Q: The target is LPP20 lipoprotein from Pseudomonas, though the sequence may cover only one domain of it. The binder is a minibinder of 69 residues.
Target sequence: MKRFSSLFCLTALTAAVLTGCGTKPAETSASLPDWVMAPMVDGGIASTSCVRDTGNFSLDRAQATASARASLTKEIGIKVQAMDKEYQRSSTGGGQNETGSTFESVSRQVANEYIVGSRPAKVDFVNINGQRNLCVMVAMQPEATKGLFDSIMRQSKRKLSPQNEEILYEEFRAAKAQQELIEATR
Starting binder sequence: DDIESFLFFFRELIKKLKGAKVEIIREQQKGDNLDLVFLLRVKKKEFLLRFESKNGNISFKIRLVSDDQ

Co-folded model of the target and the binder:
């Protein structure tokens, strides 16, 4: 286990340098679409999952859609946990009574309605190392994303300044890591 | 061969990232399930990439690494 990890790092670094010598066809760019690597929708939240092509498109699409929704649920959970940490940091010593539920716990109670309403935004076959996969991106569009955020804020019953609520909303819908990875591919 | 497919996929990603340095943080395989976590450094930024394969379902997750001290 540990030996392969060290050897892989050294090999990957050397191979990246040597393959930069320019024999690679420039236009095999479709091997990993951006929406698979870094799923995004403007003002919303997106997630992608892929399943092996079994030849049963209806079953494969249903499996990939369900898996993408599960991944979307996990992403929302991570976002609301970060919002909980930010709320606790900004409100320490601020006179918060025994008020309110964590954003994470409220999200578990209310997010399912919005996640079930998320729809496949992209569906396509993707070849990964000679193996055909069906990939599905599901998305919460801006209206649903705002609705979920508002529901979490309202039902947590935590007091927030309008400025702090705006900061949390921007963090909730941000796709910064995905944007930075795409930008690094230029 | 599933591991090799994911590593091939990851090598294609690294080729697009020109000058990326890669460190494997976690590599676990249990039956048909695969969990790979990579630290990827490119253009002075660090990303944590996680590939999960569970029951034939593949997902990717990406984070910017926080510079917490």
């Amino acid at each position: 286990m540990k030996r392969f990890s060290s050897l892989f790092c050294l090999t990957a670094l050397t191979a990246a340098v040597l393959t930069g010598c320019g024999t690679k066809p420039a236009e095999t760019s479709a091997s990993l679409p951006d929406w698979v690597m870094a799923p995004m929708v403007d003002g919303g939240i997106a997630s992608t999952s892929c399943v092996r092509d079994t030849g049963n498109f209806s079953l494969d699409r249903a499996q990939a859609t369900a898996s993408a929704r599960a991944s979307l649920t996990k992403e929302i959970g991570i976002k609301v946990q970060a919002m909980d940490k930010e709320y606790q940091r900004s409100s320490t010593g601020g006179g918060q009574n025994e008020t309110g539920s964590t954003f994470e716990s409220v999200s578990r109670q209310v997010a399912n309605e919005y996640i079930v309403g998320s729809r496949p935004a992209k569906v396509d076959f993707v070849n990964i190392n000679g193996q055909r996969n069906l990939c599905v991106m599901v998305a919460m569009q801006p209206e649903a994303t705002k609705g979920l955020f508002d529901s979490i804020m309202r039902q947590s019953k935590r007091k927030l300044s309008p400025q702090n609520e705006e900061i949390l909303y921007e963090e909730f819908r941000a796709a910064k890591a995905q944007q930075e990875l795409i930008e690094a591919t230029r | 061969d599933d591991i090799e497919s994911f590593l091939f996929f990851f090598r294609e990603l690294i080729k697009k990232l020109k000058g990326a340095k890669v460190e494997i943080i976690r590599e676990q395989q249990k039956g048909d399930n695969l969990d790979l976590v990579f630290l990827l450094r490119v253009k002075k930024k660090e990303f944590l990439l996680r590939f999960e394969s569970k029951n034939g379902n593949i997902s990717f997750k990406i984070r910017l690494v926080s510079d917490d001290q």
What does the binding site look like, and how does the starting binder sit on it?

A: The site is mixed. Target helices supply greasy residues such as V36, M37, I78, A177, L181 and A184, with charged K74, E75 and E180 among them. A target strand from T48 to R52 offers polar groups and backbone, and loops add A30, L32 and N129. Both the complex structures and the verdicts on binding are computed, not measured. The starting binder is the first baseline, and the model cannot place it on the target with confidence.

Q: The first mutant carries S5->D and L13->F in the binder's first helix, and L17->Y in the loop after it. What happens?

A: With S5->D, L13->F and L17->Y together, the modelled interface deteriorates. Neither the baseline nor this mutant has a trustworthy pose, so there are no contacts to explain the result, and no single mutation can be blamed. The baseline stays as it was.

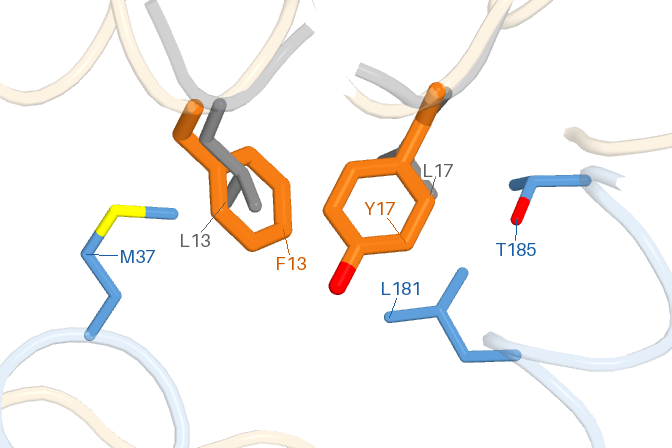
Close-up of L13->F and L17->Y, with old side chains in gray, new ones in orange, and target residues M37, L181 and T185 in blue. Only one of the repeated predictions is pictured each time, with dashes for its possible hydrogen bonds; the text goes by what most predictions agree on, which may be fewer bonds.

Q: The next mutant has L17->F in that same loop, plus K61->T and I62->F on the binder's fourth strand. How does it fare?

A: L17->F, K61->T and I62->F together improve the modelled interface, and a pose now emerges. Binder F17 sits against target M37, L181 and T185, while binder F62 covers target A38, A177, Q178 and L181. Binder T61 only grazes target S47, S71 and E75. Two aromatic rings on a largely greasy patch probably help, but the three mutations are not separated. All three are carried forward in the new baseline.

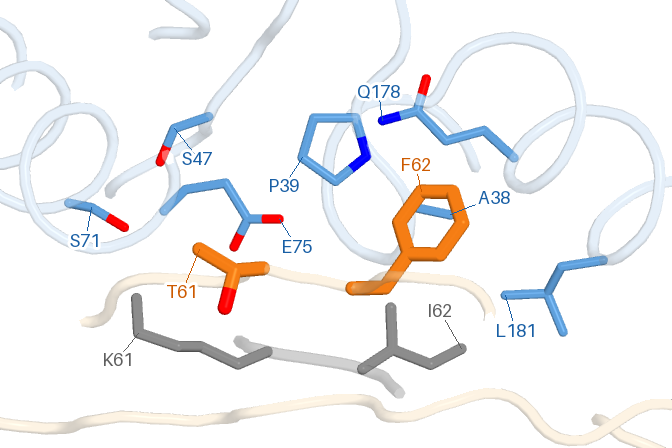
Close-up of K61->T and I62->F near target residues A38, S71, E75, Q178 and L181.

Q: What do V42->F on the second strand and S59->N on the fourth do?

A: The modelled interface deteriorates with V42->F and S59->N. Locally the contacts grow: binder F42 adds target L181 to the A184 that V42 already touches, and binder N59 hydrogen-bonds to target S67 as well as S49. Elsewhere, binder F9 loses target A30 and N129, and F6 loses N129. That lost packing on the first helix may outweigh the local gains. The baseline is unchanged.

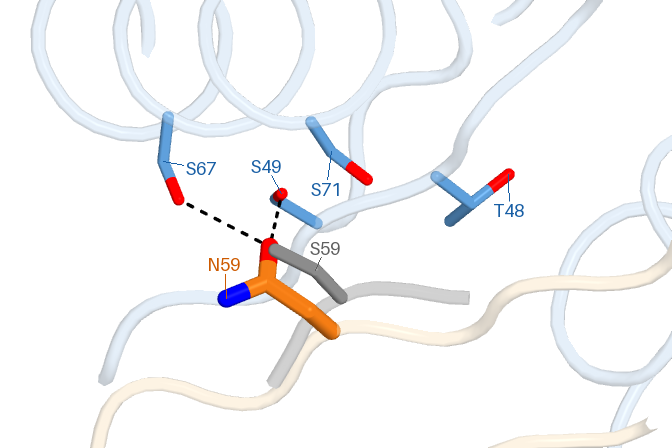
Close-up of S59->N near target residues T48, S49, S67 and S71.

Q: Next come F47->L on the third strand and S59->D on the fourth. What is the result?

A: F47->L with S59->D makes the modelled interface deteriorate sharply, and the confident pose disappears. In the baseline, binder F47 lies against target E180 and L181, and binder S59 hydrogen-bonds to target S49. Leucine is smaller than phenylalanine and aspartate brings a negative charge; either could be responsible, and the pair hides which. Neither is kept.

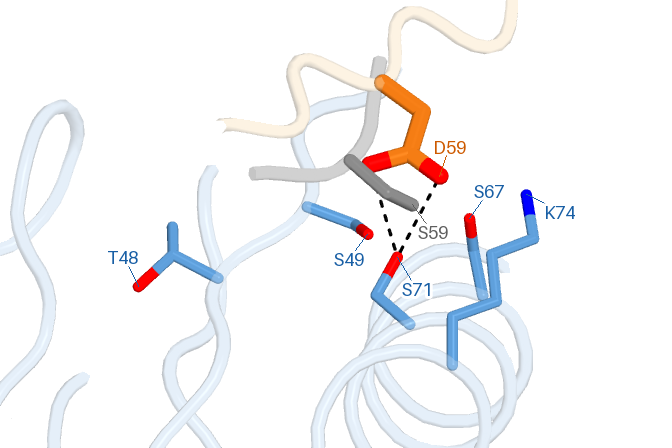
Close-up of S59->D near target residues S49, S67, S71 and K74.

Q: And F17->M in the loop with E52->V on the third strand?

A: F17->M and E52->V also cost the binder its confident pose, and the modelled interface deteriorates by a large margin. Binder F17 had been packing on target M37, L181 and T185, and binder E52 had formed a salt bridge with target K74. Valine has no charge with which to replace that bridge, though the loss of the aromatic ring at 17 may matter too. The baseline stands.

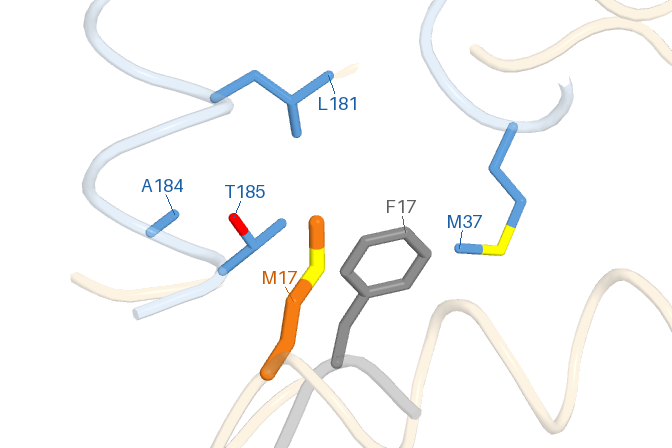
Close-up of F17->M near target residues M37, L181, A184 and T185.

Q: Consider F47->R on the third strand and R63->D on the fourth. How does that mutant do?

A: F47->R and R63->D leave no confident pose, and the modelled interface is far worse. Binder F47 had covered target E180 and L181, and binder R63 had rested on target I78. Arginine could in principle pair with E180, but it gives up a greasy ring beside L181, which may be the greater loss. R63->D reverses a charge at the same time, so the blame is shared. Neither mutation is adopted.

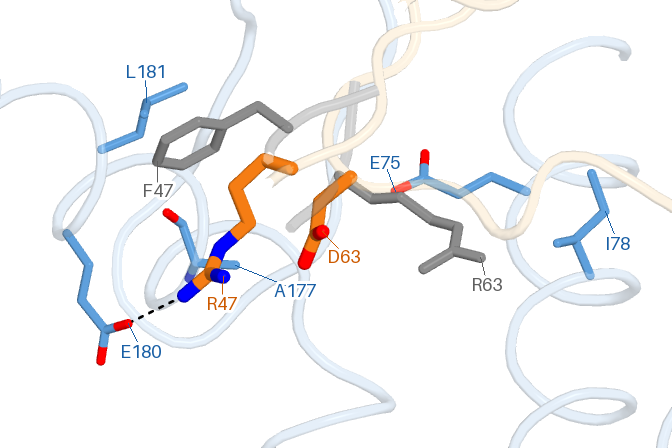
Close-up of F47->R and R63->D near target residues E75, I78, E180 and L181.

Q: What about F9->W in the first helix together with S59->N on the fourth strand?

A: F9->W and S59->N bring a large improvement in the modelled interface. Binder W9 keeps the packing of F9 on target A30, I128 and N129 but drops L32, and binder N59 keeps the hydrogen bond to target S49. Elsewhere, binder I58 gains target C50 and F62 gains M37, while L13 and K16 lose M37 and F17 loses L181. Tryptophan's larger aromatic surface may help, yet this balance of contacts hardly accounts for so big a gain. Both mutations join the baseline.

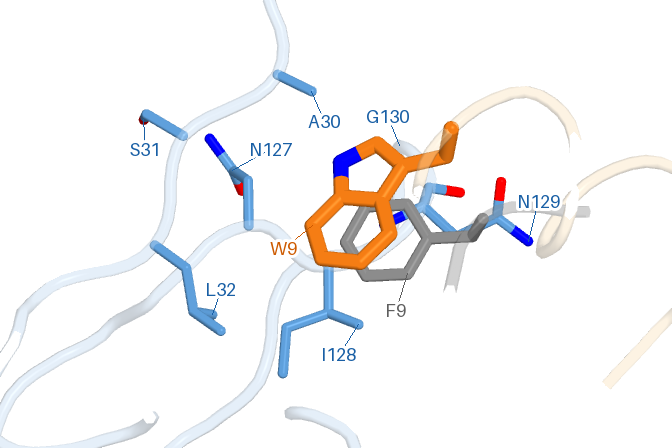
Close-up of F9->W near target residues A30, L32, I128 and N129.

Q: Now N57->I alone, at the start of the fourth strand?

A: N57->I improves the modelled interface, and as a single mutation it earns the credit. The contacts say little about why: both the old asparagine and the new isoleucine pack on target S67, and a salt bridge from binder D1 to target R52 is even lost. Asparagine makes no hydrogen bond to the target here, so a greasy replacement may simply cost little. N57->I enters the baseline.

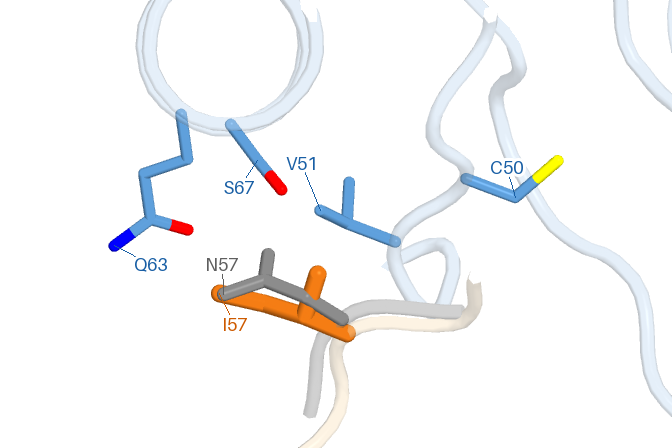
Close-up of N57->I near target residues C50, V51 and S67.

Q: What does F60->A do, also on the fourth strand?

A: F60->A makes the modelled interface deteriorate sharply. Binder F60 packs on target L32 and V36; alanine leaves only a backbone-to-backbone hydrogen bond with target T48. The hydrogen bond from binder K43 to the backbone of target R186 goes too. Alanine is probably too small to cover the greasy patch. The mutation is dropped.

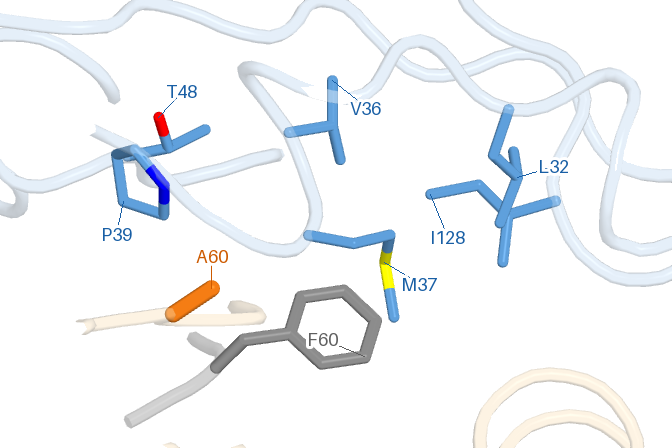
Close-up of F60->A near target residues L32, V36 and T48.

Q: Next, F17->Q in the loop with F62->Y and L64->N on the fourth strand?

A: The modelled interface deteriorates greatly with F17->Q, F62->Y and L64->N, and the pose shifts. Binder F17, which by now packs only on target T185, becomes a glutamine that scarcely reaches it. Binder Y62 keeps every contact of F62 and adds a hydrogen bond to the backbone of target Q178. Binder L64 trades packing on target A177 and E180 for a hydrogen bond to E180. Swapping greasy side chains for polar ones at 17 and 64 is a likely cost, but the three effects cannot be split. The baseline holds.

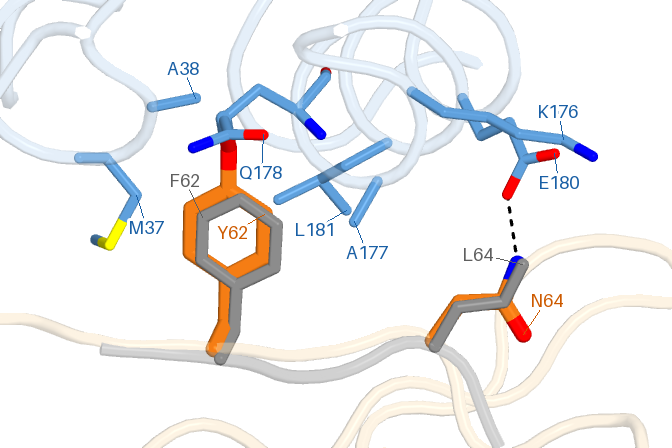
Close-up of F62->Y and L64->N near target residues M37, A177, Q178, E180 and L181.

Q: What about S5->D by itself, near the start of the first helix?

A: S5->D alone causes a large deterioration in the modelled interface. Binder S5 hydrogen-bonds to target N129, whereas D5 only brushes against it. Binder F17 gains target M37 and L181, but K43 loses its hydrogen bond to the backbone of R186, I57 loses S67 and F62 loses M37. The added negative charge seems a poor trade for serine's small, neutral hydroxyl. Serine stays.

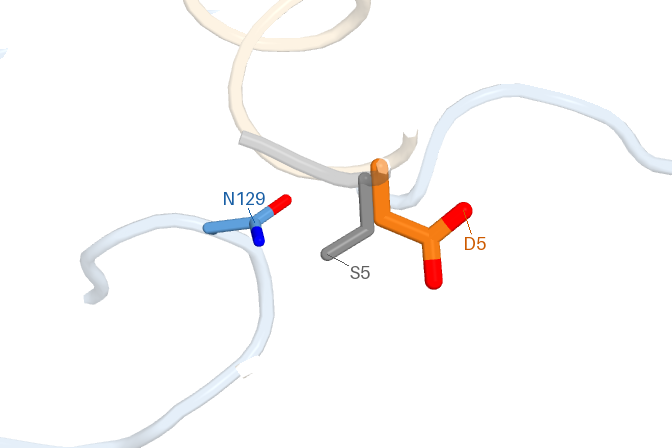
Close-up of S5->D near target residue N129.

Q: And L13->I with K16->R, both in the first helix?

A: L13->I and K16->R make the modelled interface deteriorate. Binder I13 packs on the same target residues as L13, namely A30, S31 and L32, and R16 touches S31 as lightly as K16 did while losing L32. The differences lie elsewhere: binder F17 and F60 gain target M37, but W9 loses A30, F62 loses M37, and G56 loses a backbone-to-backbone hydrogen bond with R52. Those losses may explain the drop, though not which mutation causes them. The baseline is kept.

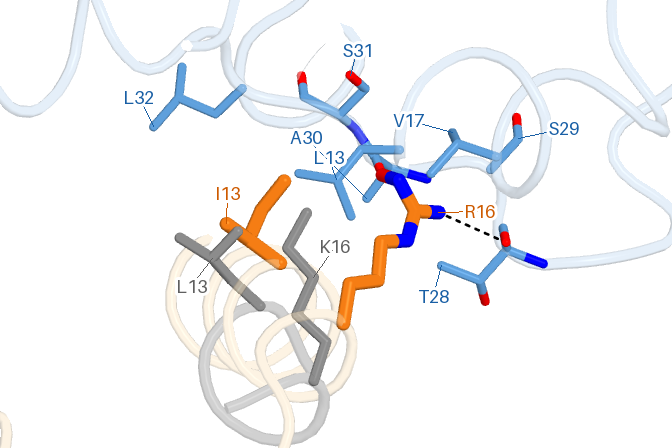
Close-up of L13->I and K16->R near target residues A30, S31 and L32.

Q: How does A20->F, in the loop after the first helix, behave?

A: A20->F makes the modelled interface far worse, even though it adds contacts. Binder A20 has no steady contact with the target, while F20 packs on target L181 and T185, and binder F17 gains M37. The contacts therefore don't explain the result; crowding by the bulky ring is one possibility. Alanine remains in the baseline.

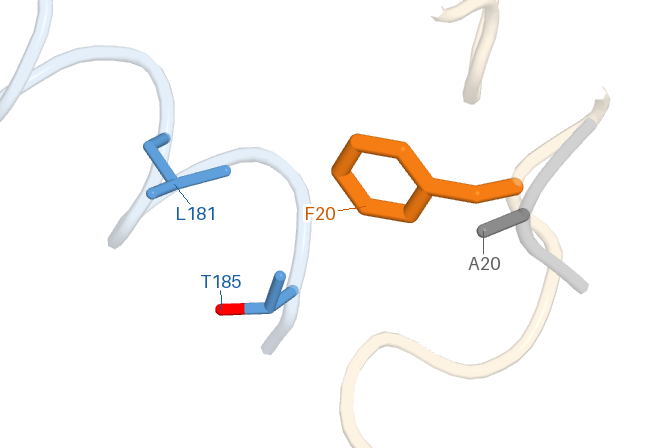
Close-up of A20->F near target residues L181 and T185.

Q: What if the first helix takes W9->R?

A: W9->R makes the modelled interface deteriorate sharply, and the pose shifts. Binder W9 packs on target A30, L32, I128 and N129; R9 only skims S29, N127, I128 and N129. Binder K16 gains a salt bridge with target D34, but K43 loses its hydrogen bond to the backbone of R186. A charged chain is probably a poor substitute for a broad aromatic one beside these greasy residues. Tryptophan stays.

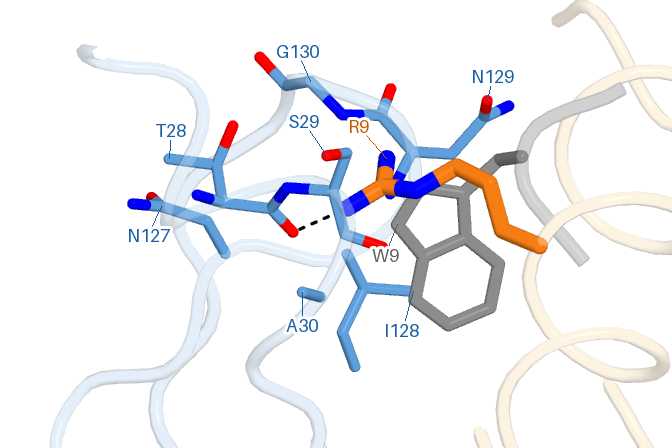
Close-up of W9->R near target residues A30, N127, I128 and N129.

Q: And L13->F in the first helix combined with F60->A on the fourth strand?

A: L13->F plus F60->A leaves the modelled interface far worse, again with a shifted pose. Binder F13 moves from target A30, S31 and L32 to D34, M37 and A38, and binder A60 gives up L32 and V36. Binder W9 also loses N129. Since F60->A alone is already very damaging, the missing ring at 60 likely contributes; the share due to L13->F is unknown. The baseline survives.

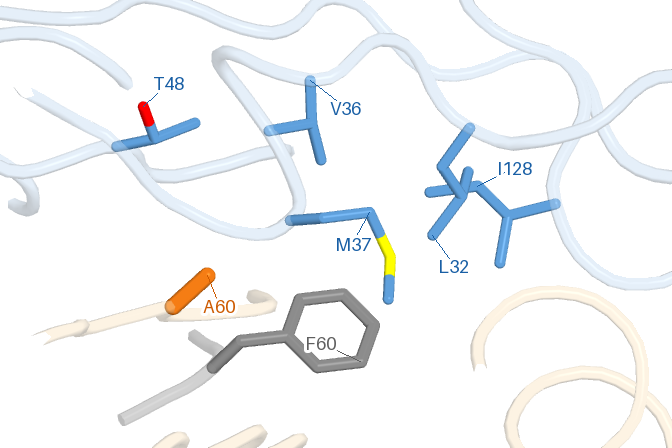
Close-up of F60->A near target residues L32, V36, M37 and T48.

Q: Which design is the overall best, then?

A: It is the baseline set by N57->I, which carries L17->F, K61->T, I62->F, F9->W, S59->N and N57->I. Its modelled interface is far better than the starting binder's, and its predicted pose is confident.
Final binder sequence: DDIESFLFWFRELIKKFKGAKVEIIREQQKGDNLDLVFLLRVKKKEFLLRFESKNGIINFTFRLVSDDQ

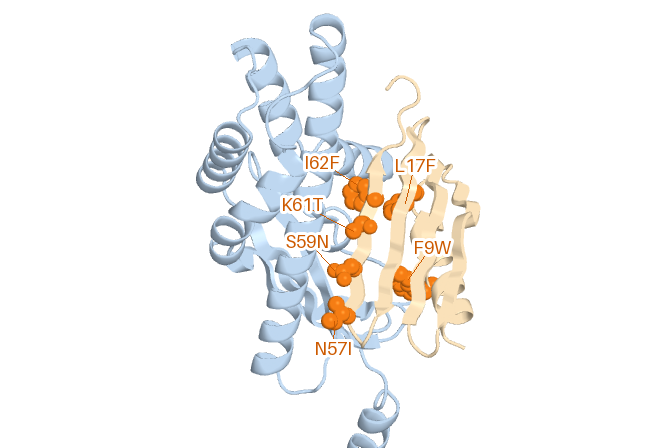
The whole final complex, with the target in pale blue, the binder in pale orange, and the side chains that differ from the start as orange spheres.

Q: What does this target want from a binder?

A: The predictions favor broad, greasy side chains at a few key binder positions. Position 60 needs a large one against target L32 and V36, since alanine fails there alone. Position 9 favors an aromatic near A30 and I128, and arginine fails alone. Phenylalanine also looks valuable at 47, 17 and 62, and leucine at 64, but the evidence there comes from combined mutations, and tyrosine at 62 keeps its contacts.

Polar needs are narrower. Position 5 favors a small, neutral hydrogen-bonding residue for target N129, not aspartate. Position 59 suits serine or asparagine facing S49, while aspartate is suspect. Position 57 favors isoleucine over asparagine. Keeping R63 near E75 and I78 looks prudent, as does keeping E52, though neither is tested alone.

What to avoid is charge in place of an aromatic, shrinking the ring at 60, and bulk at 20. More contacts do not guarantee a better prediction, as A20->F shows.